# Fitting a nanobody to an N-acetyltransferase domain

The surface that our binder covered ran along a helix, across strands bearing exposed glutamates, and out onto a proline-rich loop. It belonged to an N-acetyltransferase domain-containing protein from Mycobacteriales, and the binder was a nanobody of 114 residues. Every structure here was modelled, and every verdict on binding was a prediction drawn from those models, with nothing measured.

Our target was: MITILDGTDFRHRDFRELLRLAGDFDDDALDRVIATELPGMSVLGHRTDGTLTGAAAFEPDSGSLEYIAVASAAQGRGTGTALVRAVREQLPGRDVSARTDDDAVDFYRRLGFTVTAAPEDPRWPGRRRYHCVLPGTARL

Our starting nanobody was: DVQLQESGGGLVQAGGSLRLSCAASGSITSFHSVGWWRQAPGKEREFVARIRIFGNEALADSVKGRFTISIDSAENTLALQMNRLKPEDTAVYYCFAIGKSDYWGQGTQVTVSS

This is the structural model for those sequences.
Amino acid sequence: MITILDGTDFRHRDFRELLRLAGDFDDDALDRVIATELPGMSVLGHRTDGTLTGAAAFEPDSGSLEYIAVASAAQGRGTGTALVRAVREQLPGRDVSARTDDDAVDFYRRLGFTVTAAPEDPRWPGRRRYHCVLPGTARL
Amino acid sequence: DVQLQESGGGLVQAGGSLRLSCAASGSITSFHSVGWWRQAPGKEREFVARIRIFGNEALADSVKGRFTISIDSAENTLALQMNRLKPEDTAVYYCFAIGKSDYWGQGTQVTVSS
Repeated sequence: MITILDGTDFRHRDFRELLRLAGDFDDDALDRVIATELPGMSVLGHRTDGTLTGAAAFEPDSGSLEYIAVASAAQGRGTGTALVRAVREQLPGRDVSARTDDDAVDFYRRLGFTVTAAPEDPRWPGRRRYHCVLPGTARL
Repeated sequence: DVQLQESGGGLVQAGGSLRLSCAASGSITSFHSVGWWRQAPGKEREFVARIRIFGNEALADSVKGRFTISIDSAENTLALQMNRLKPEDTAVYYCFAIGKSDYWGQGTQVTVSS
């Protein structure tokens, strides 16, 4: 079940741990992301039996998927795909874009995103980056 | 160390316009994101607008349609064009950047009189 999360949800440990996974954040970076980045984004949560098992944060105005994570116990069960579909449904007819690294780029390829090289992200120097785009006309 | 310096604040009548600028000691396009926050007296600091390194913009709902954020790469500045200003836009406006850490400017006062 996928629902919209708000500031109440952002204070819970389970959401904070998912966001930590999404960007490999330490505690200080996590607090900064919640306080300074999540404003202006929409955040979706995936729950299984009441447990938060995944989350995705995206900017509705641009179609940019900024953070996505799936709890380790829920990986391999389609949770990430379900979150991307739900983001897509919030952006009808529009491209969905994401930036990612070597660890996650194949997830986007399997979903049909067009993948190209991207510049380094200053938050993660030395990591190879990719720009992934799902055209607004593409089916998931 | 990164230094951010705001300019362009001042007093303006309601309905008027102001353009804020933020100069950075390093390349403004080298940050993950740059933007503007504001703090009115007695209130918590609130998000106004940001641009990400990939060109994605976000604006607070309260300023959408009135404010425009942009980067001038040639001048190495971040700008906030504020149109149709309201008294509730009165605040200190801070330039903000995210790279390896968070960086804040000292702020510039914007006062909108009725």

We numbered each chain sequentially, without an antibody numbering scheme. A script chose the replacements, and each variant was built on and compared with the best design so far, the incumbent.

## 1. R50K and I53T

We began in the binder's CDR2. R50 hydrogen-bonded to the target backbone at T36, E37 and P39 and formed a salt bridge with E59, while I53 rested on target P122. R50K with I53T likely made a poorer binder than the incumbent, and the starting design stayed.

The variant could not be placed reliably. Lysine offers fewer hydrogen bonds than arginine, and threonine less hydrophobic surface than isoleucine, so either might have mattered.

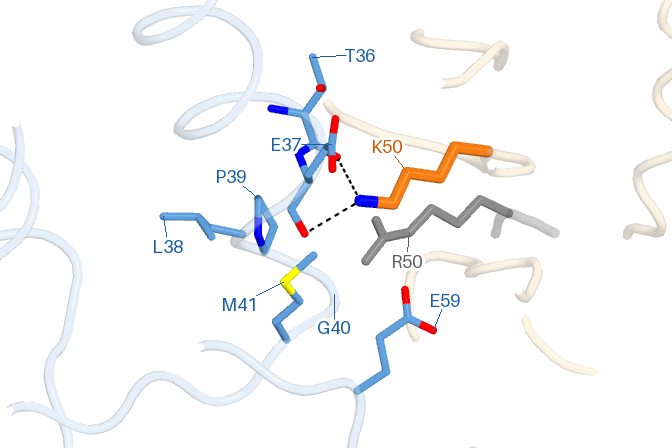
R50K near target T36, E37, P39 and E59, with the old side chain gray, the new one orange and target residues blue. Throughout, dashed lines are the polar contacts of just the one model drawn; the text goes by what most predictions agree on, which may be fewer bonds.

## 2. F96I and I98L

In CDR3, F96 grazed target T36 and I98 lay against target E37. Against the incumbent, F96I with I98L likely won on binding, and both were carried forward.

Both new side chains packed on T36. Binder N56 also gained a hydrogen bond to target E59, and the backbone of binder K100 one to target R32. The aliphatic pair perhaps fitted the helix more closely, though we could not divide the credit.

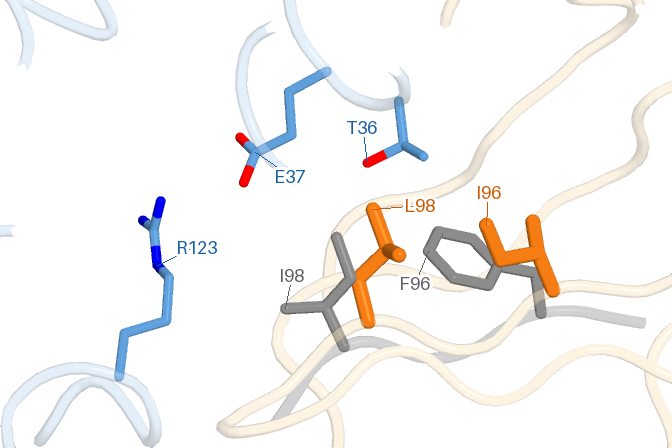
F96I and I98L beside target T36, E37 and R123.

## 3. I53L

Binder I53 now only brushed target P122. When the I53L variant was compared with the incumbent, its predicted binding was judged worse, and we kept isoleucine.

No dependable pose emerged. So light a contact did not explain why moving one methyl group mattered in this background.

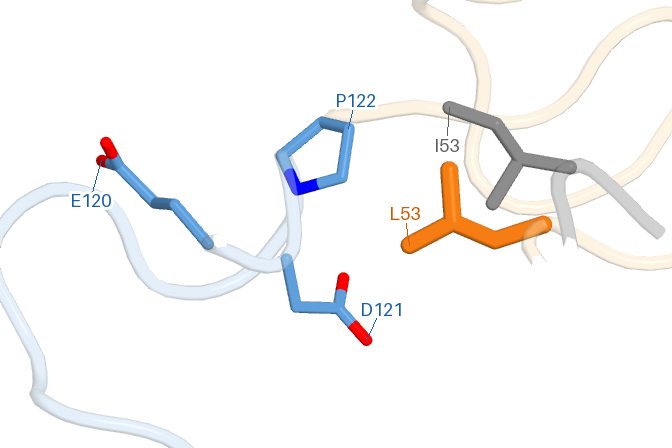
I53L beside target E120, D121 and P122.

## 4. N56G and A58Y

In CDR2, N56 held its hydrogen bond to target E59, and A58 sat at the edge of target G40, E59 and D61. With N56G and A58Y introduced, the predicted verdict was impairment, and neither was kept.

The binder's placement became uncertain. Tyrosine may have been too large for the space, but we could not separate that from the glycine's effect.

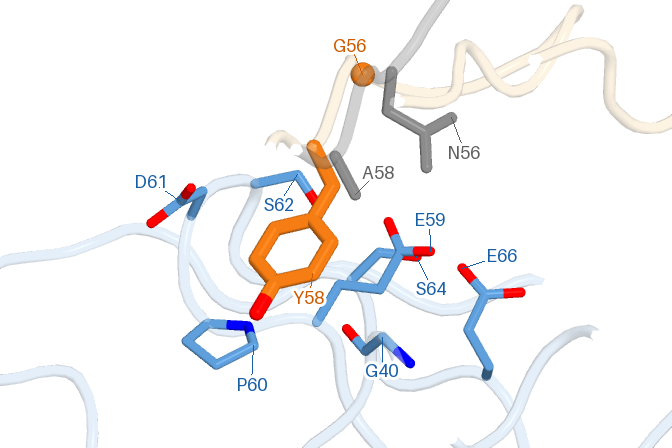
N56G and A58Y near target G40, E59, D61 and S62.

## 5. N56I

Next came N56 alone, the same partner of target E59. N56I in the binder was predicted to be far poorer than the incumbent, which stood.

We had no trustworthy complex to inspect. A bulky, branched hydrophobe plausibly suited neither this polar patch nor the local shape of the binder's loop.

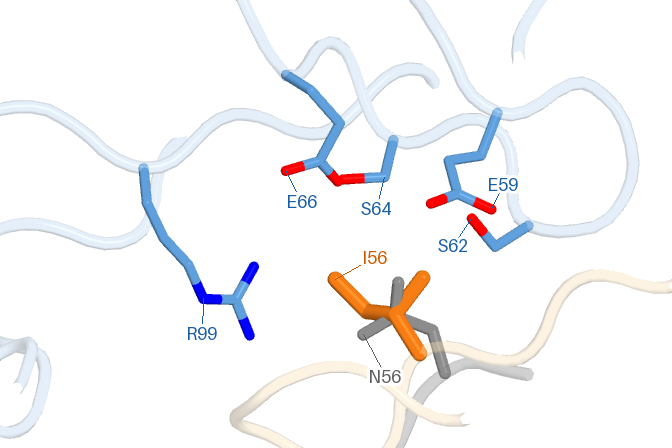
N56I among target E59, S62, S64 and E66.

## 6. H32Q

In CDR1, binder H32 packed against target R123. Against the incumbent, H32Q likely lost on binding by a wide margin, so histidine stayed.

The modelling settled on no clear arrangement. Glutamine can form hydrogen bonds, but it lacks the compact, flat ring that may have suited the arginine.

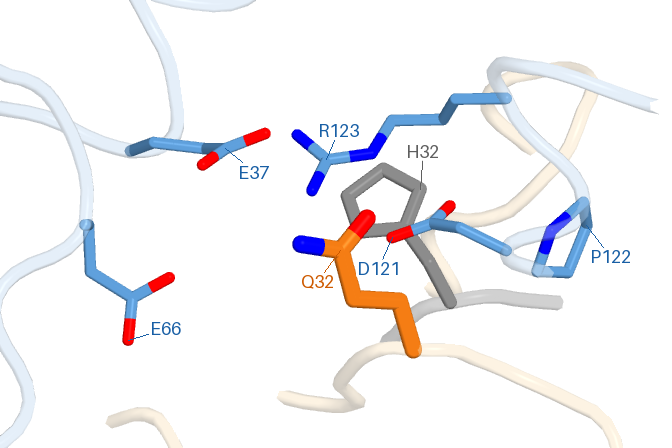
H32Q near target E37, P122 and R123.

## 7. D102G

In CDR3, D102 both packed on target R32 and formed a salt bridge with it. The D102G variant's predicted binding was judged far worse than the incumbent's, and it was dropped.

Its pose was unreliable. Glycine left no side chain to cover R32 and may also have loosened CDR3.

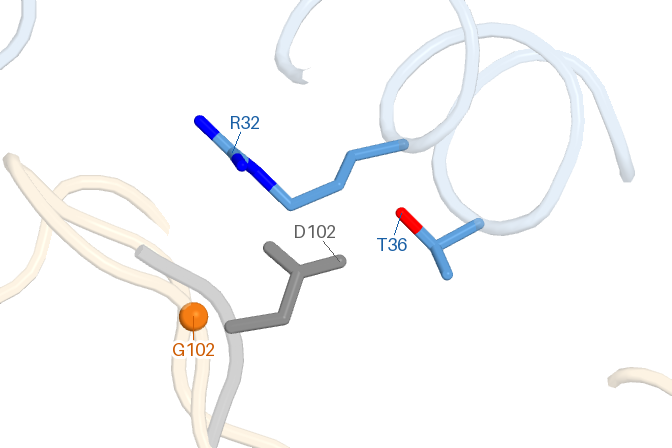
D102G by target R32 and T36, with the variant superposed on the earlier design's pose.

## 8. H32F and F54I

Binder H32 lay on target R123, and F54, in CDR2, on target R99 and P119. With H32F and F54I introduced, the forecast was severe impairment, and the incumbent remained.

No convincing complex resulted. One replacement removed histidine's polar nitrogens and the other a broad aromatic face, and either could have been responsible.

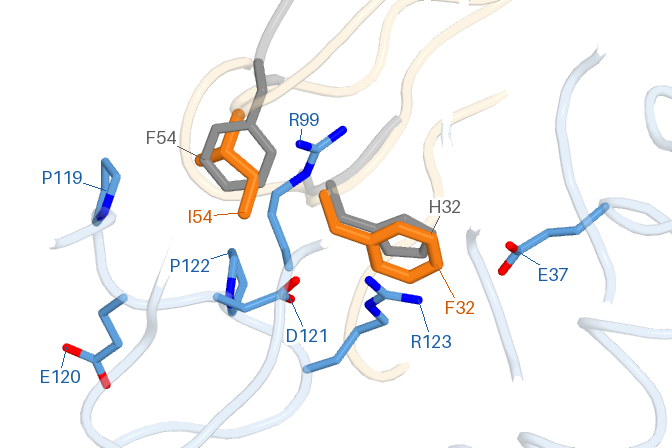
H32F and F54I near target R99, P119 and R123.

## 9. R52T and F54N

In CDR2, R52 formed salt bridges with three target glutamates, E37, E59 and E66, while F54 covered target R99 and P119. R52T with F54N likely gave a much poorer binder than the incumbent, and we kept neither.

The variant found no secure placement. Small polar side chains probably could replace neither the charge nor the ring, although we saw only their joint effect.

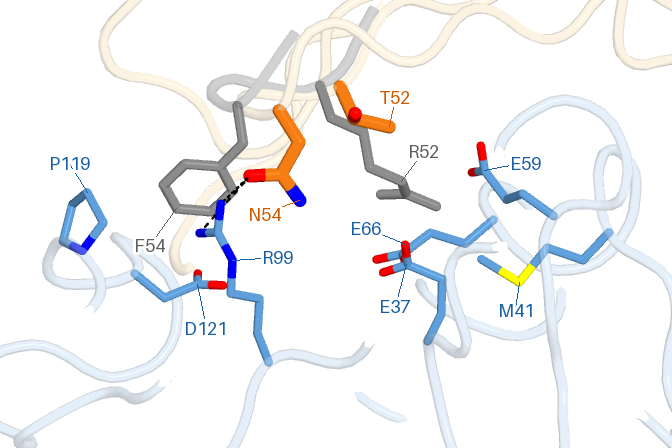
R52T and F54N near target E37, E59, E66, R99 and P119.

## 10. F54Y

Here only F54 changed, the ring resting on target R99 and P119. Against the incumbent, F54Y likely won on binding, and it was carried forward.

Tyrosine kept both contacts and added a hydrogen bond to the P119 backbone, a plausible source of the gain. Meanwhile, binder N56 traded its bond to target E59 for packing on S62, so that bond seemed dispensable.

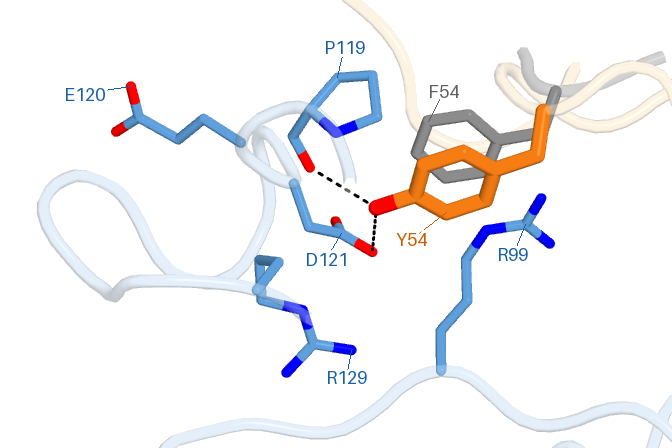
F54Y beside target R99, P119, E120 and D121.

## 11. I53L, Y54F and N56G

Three CDR2 residues changed together. I53 packed on target P122, Y54 held target R99 and P119, and N56 touched target S62. The variant with I53L, Y54F and N56G was judged better in predicted binding, and became the incumbent.

L53 stayed on P122, while G56 only skimmed E59 and S62. F54 lost the hydroxyl's bond, but packed on R99, P119, E120 and D121 and hydrogen-bonded to R99 through its own backbone. I53L and N56G had each appeared in a losing variant, so context evidently mattered. Perhaps glycine let the loop settle differently around leucine.

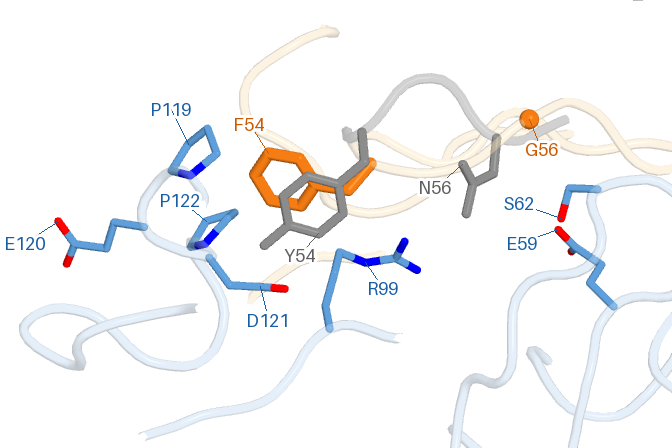
Y54F and N56G near target E59, S62, R99 and P119.

## 12. G99D and D102V

Back in CDR3, binder G99 lightly touched target R123, and D102 had its salt bridge to target R32. With G99D and D102V introduced, the predicted verdict was improvement, and both were carried forward.

The pose shifted. V102 packed on target D28, A29 and R32, while D99 made only glancing contacts. Binder H32 gained packing on target F25 and hydrogen bonds to E37 and Y67, and the framework's W37 and F47 left target P39.

The salt bridge was therefore not essential. Unlike glycine, valine could cover the helix, which may have helped, though neither replacement was tested alone.

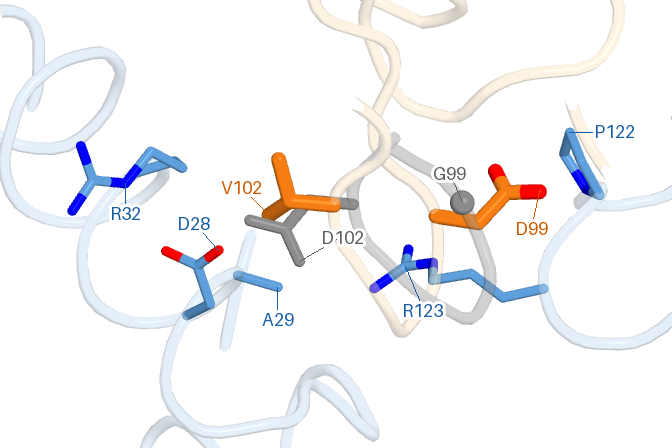
G99D and D102V near target D28, A29, R32 and R123, with the old binder overlaid on the new pose.

## 13. R50Y and L98I

Binder R50 now packed on target T36 and hydrogen-bonded to its backbone, while L98 nestled among target F25, A29, R32 and V33. R50Y with L98I likely made a far poorer binder than the incumbent, and both were discarded.

Y50 packed on T36 and E37 without the hydrogen bond, and I98 no longer reached V33. Binder K100 also lost its hold on target R123. Any of these losses could have contributed.

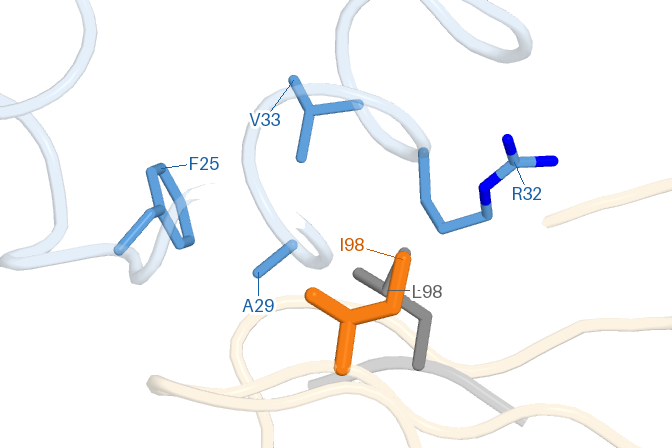
L98I among target F25, A29, R32 and V33.

## 14. K100Y

In CDR3, K100 spanned two target loops. It formed a salt bridge with D24, paired backbone to backbone with D26, and packed on R123 while hydrogen-bonding to that residue's backbone. Against the incumbent, K100Y likely lost heavily on binding, so lysine stayed.

Y100 only packed on target R123 and P125. The pose shifted, binder W37 and F47 returned to target P39, and binder H32 lost target F25, E37 and Y67. Lysine had probably helped anchor the incumbent's pose.

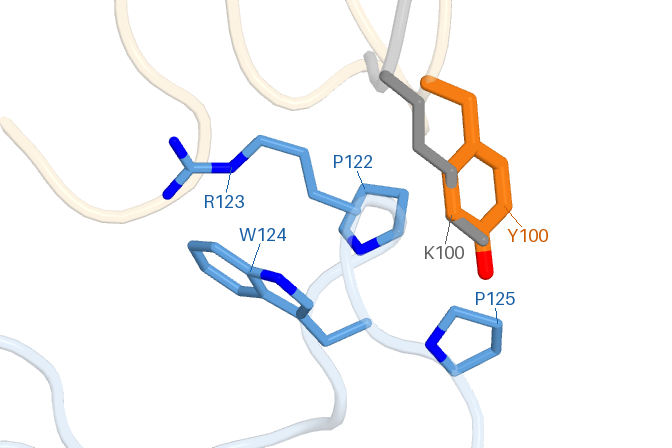
K100Y near target P122, R123, W124 and P125, with the old binder overlaid on the new pose.

## 15. R50Y and D99E

Binder R50 was bonded to the backbone of target T36, and D99 grazed target F25, A29, P122 and R123. The variant with R50Y and D99E was judged far worse in predicted binding, and the incumbent held.

Y50 again packed without the hydrogen bond, E99 brushed only F25 and A29, and binder K100 lost its salt bridge to target D24. Two large losses shared R50Y, making it a suspect, but it was never isolated.

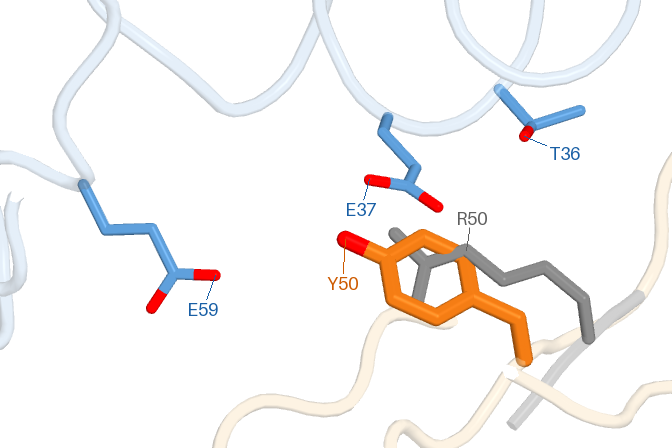
R50Y beside target T36, E37 and E59.

## 16. R52H and F54R

Binder R52 still bridged target E37, E59 and E66, and F54 lay on target R99, P119 and D121. With R52H and F54R introduced, the prediction was a large impairment, and neither was kept.

No credible pose was found. Histidine is shorter than arginine and mostly neutral, while the new arginine might have been repelled by target R99. Either could account for the result.

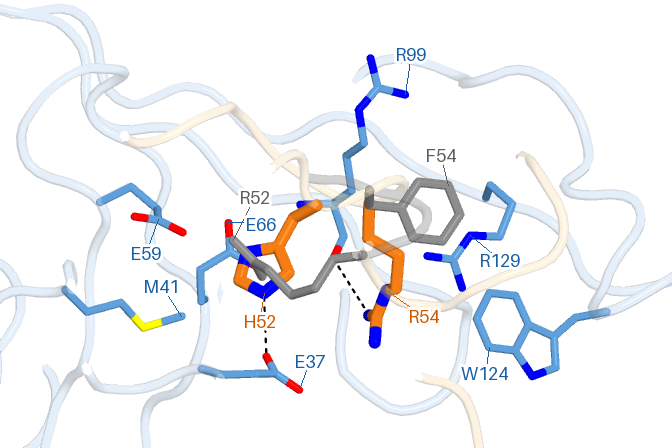
R52H and F54R near target E37, E59, E66 and R99.

## What this target wanted

The best design overall was variant 12, carrying I53L, N56G, F96I, I98L, G99D and D102V. Its modelled interface was confident, and its predicted binding far better than the start's.

Its sequence was: DVQLQESGGGLVQAGGSLRLSCAASGSITSFHSVGWWRQAPGKEREFVARIRLFGGEALADSVKGRFTISIDSAENTLALQMNRLKPEDTAVYYCIALDKSVYWGQGTQVTVSS

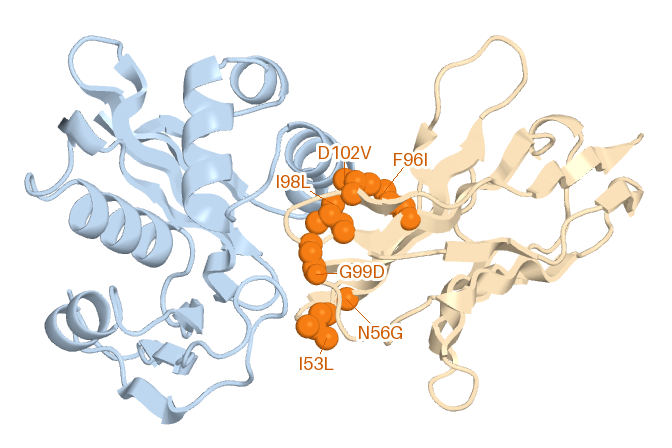
The whole final complex, with the target pale blue, the binder pale orange and side chains differing from the start as orange spheres.

The predictions favored aliphatic side chains along the target helix, with binder I96, L98 and V102 all meeting target R32, and L98 reaching F25 and V33. They favored positive charge at binder R52, facing target E37, E59 and E66, and at binder K100, facing target D24. Binder R50 supplied a hydrogen bond to the T36 backbone, and H32 offered a ring that could both pack and hydrogen-bond. Binder position 54 did best with an aromatic ring over target R99 and P119, while L53 and G56 succeeded only in combination.

The clearest things to avoid, each predicted to be costly alone, were glutamine at binder position 32, isoleucine at 56, tyrosine at 100 and glycine at 102. Every variant that gave up R50, R52 or the ring at 54 also fared worse in the predictions, though always alongside another replacement.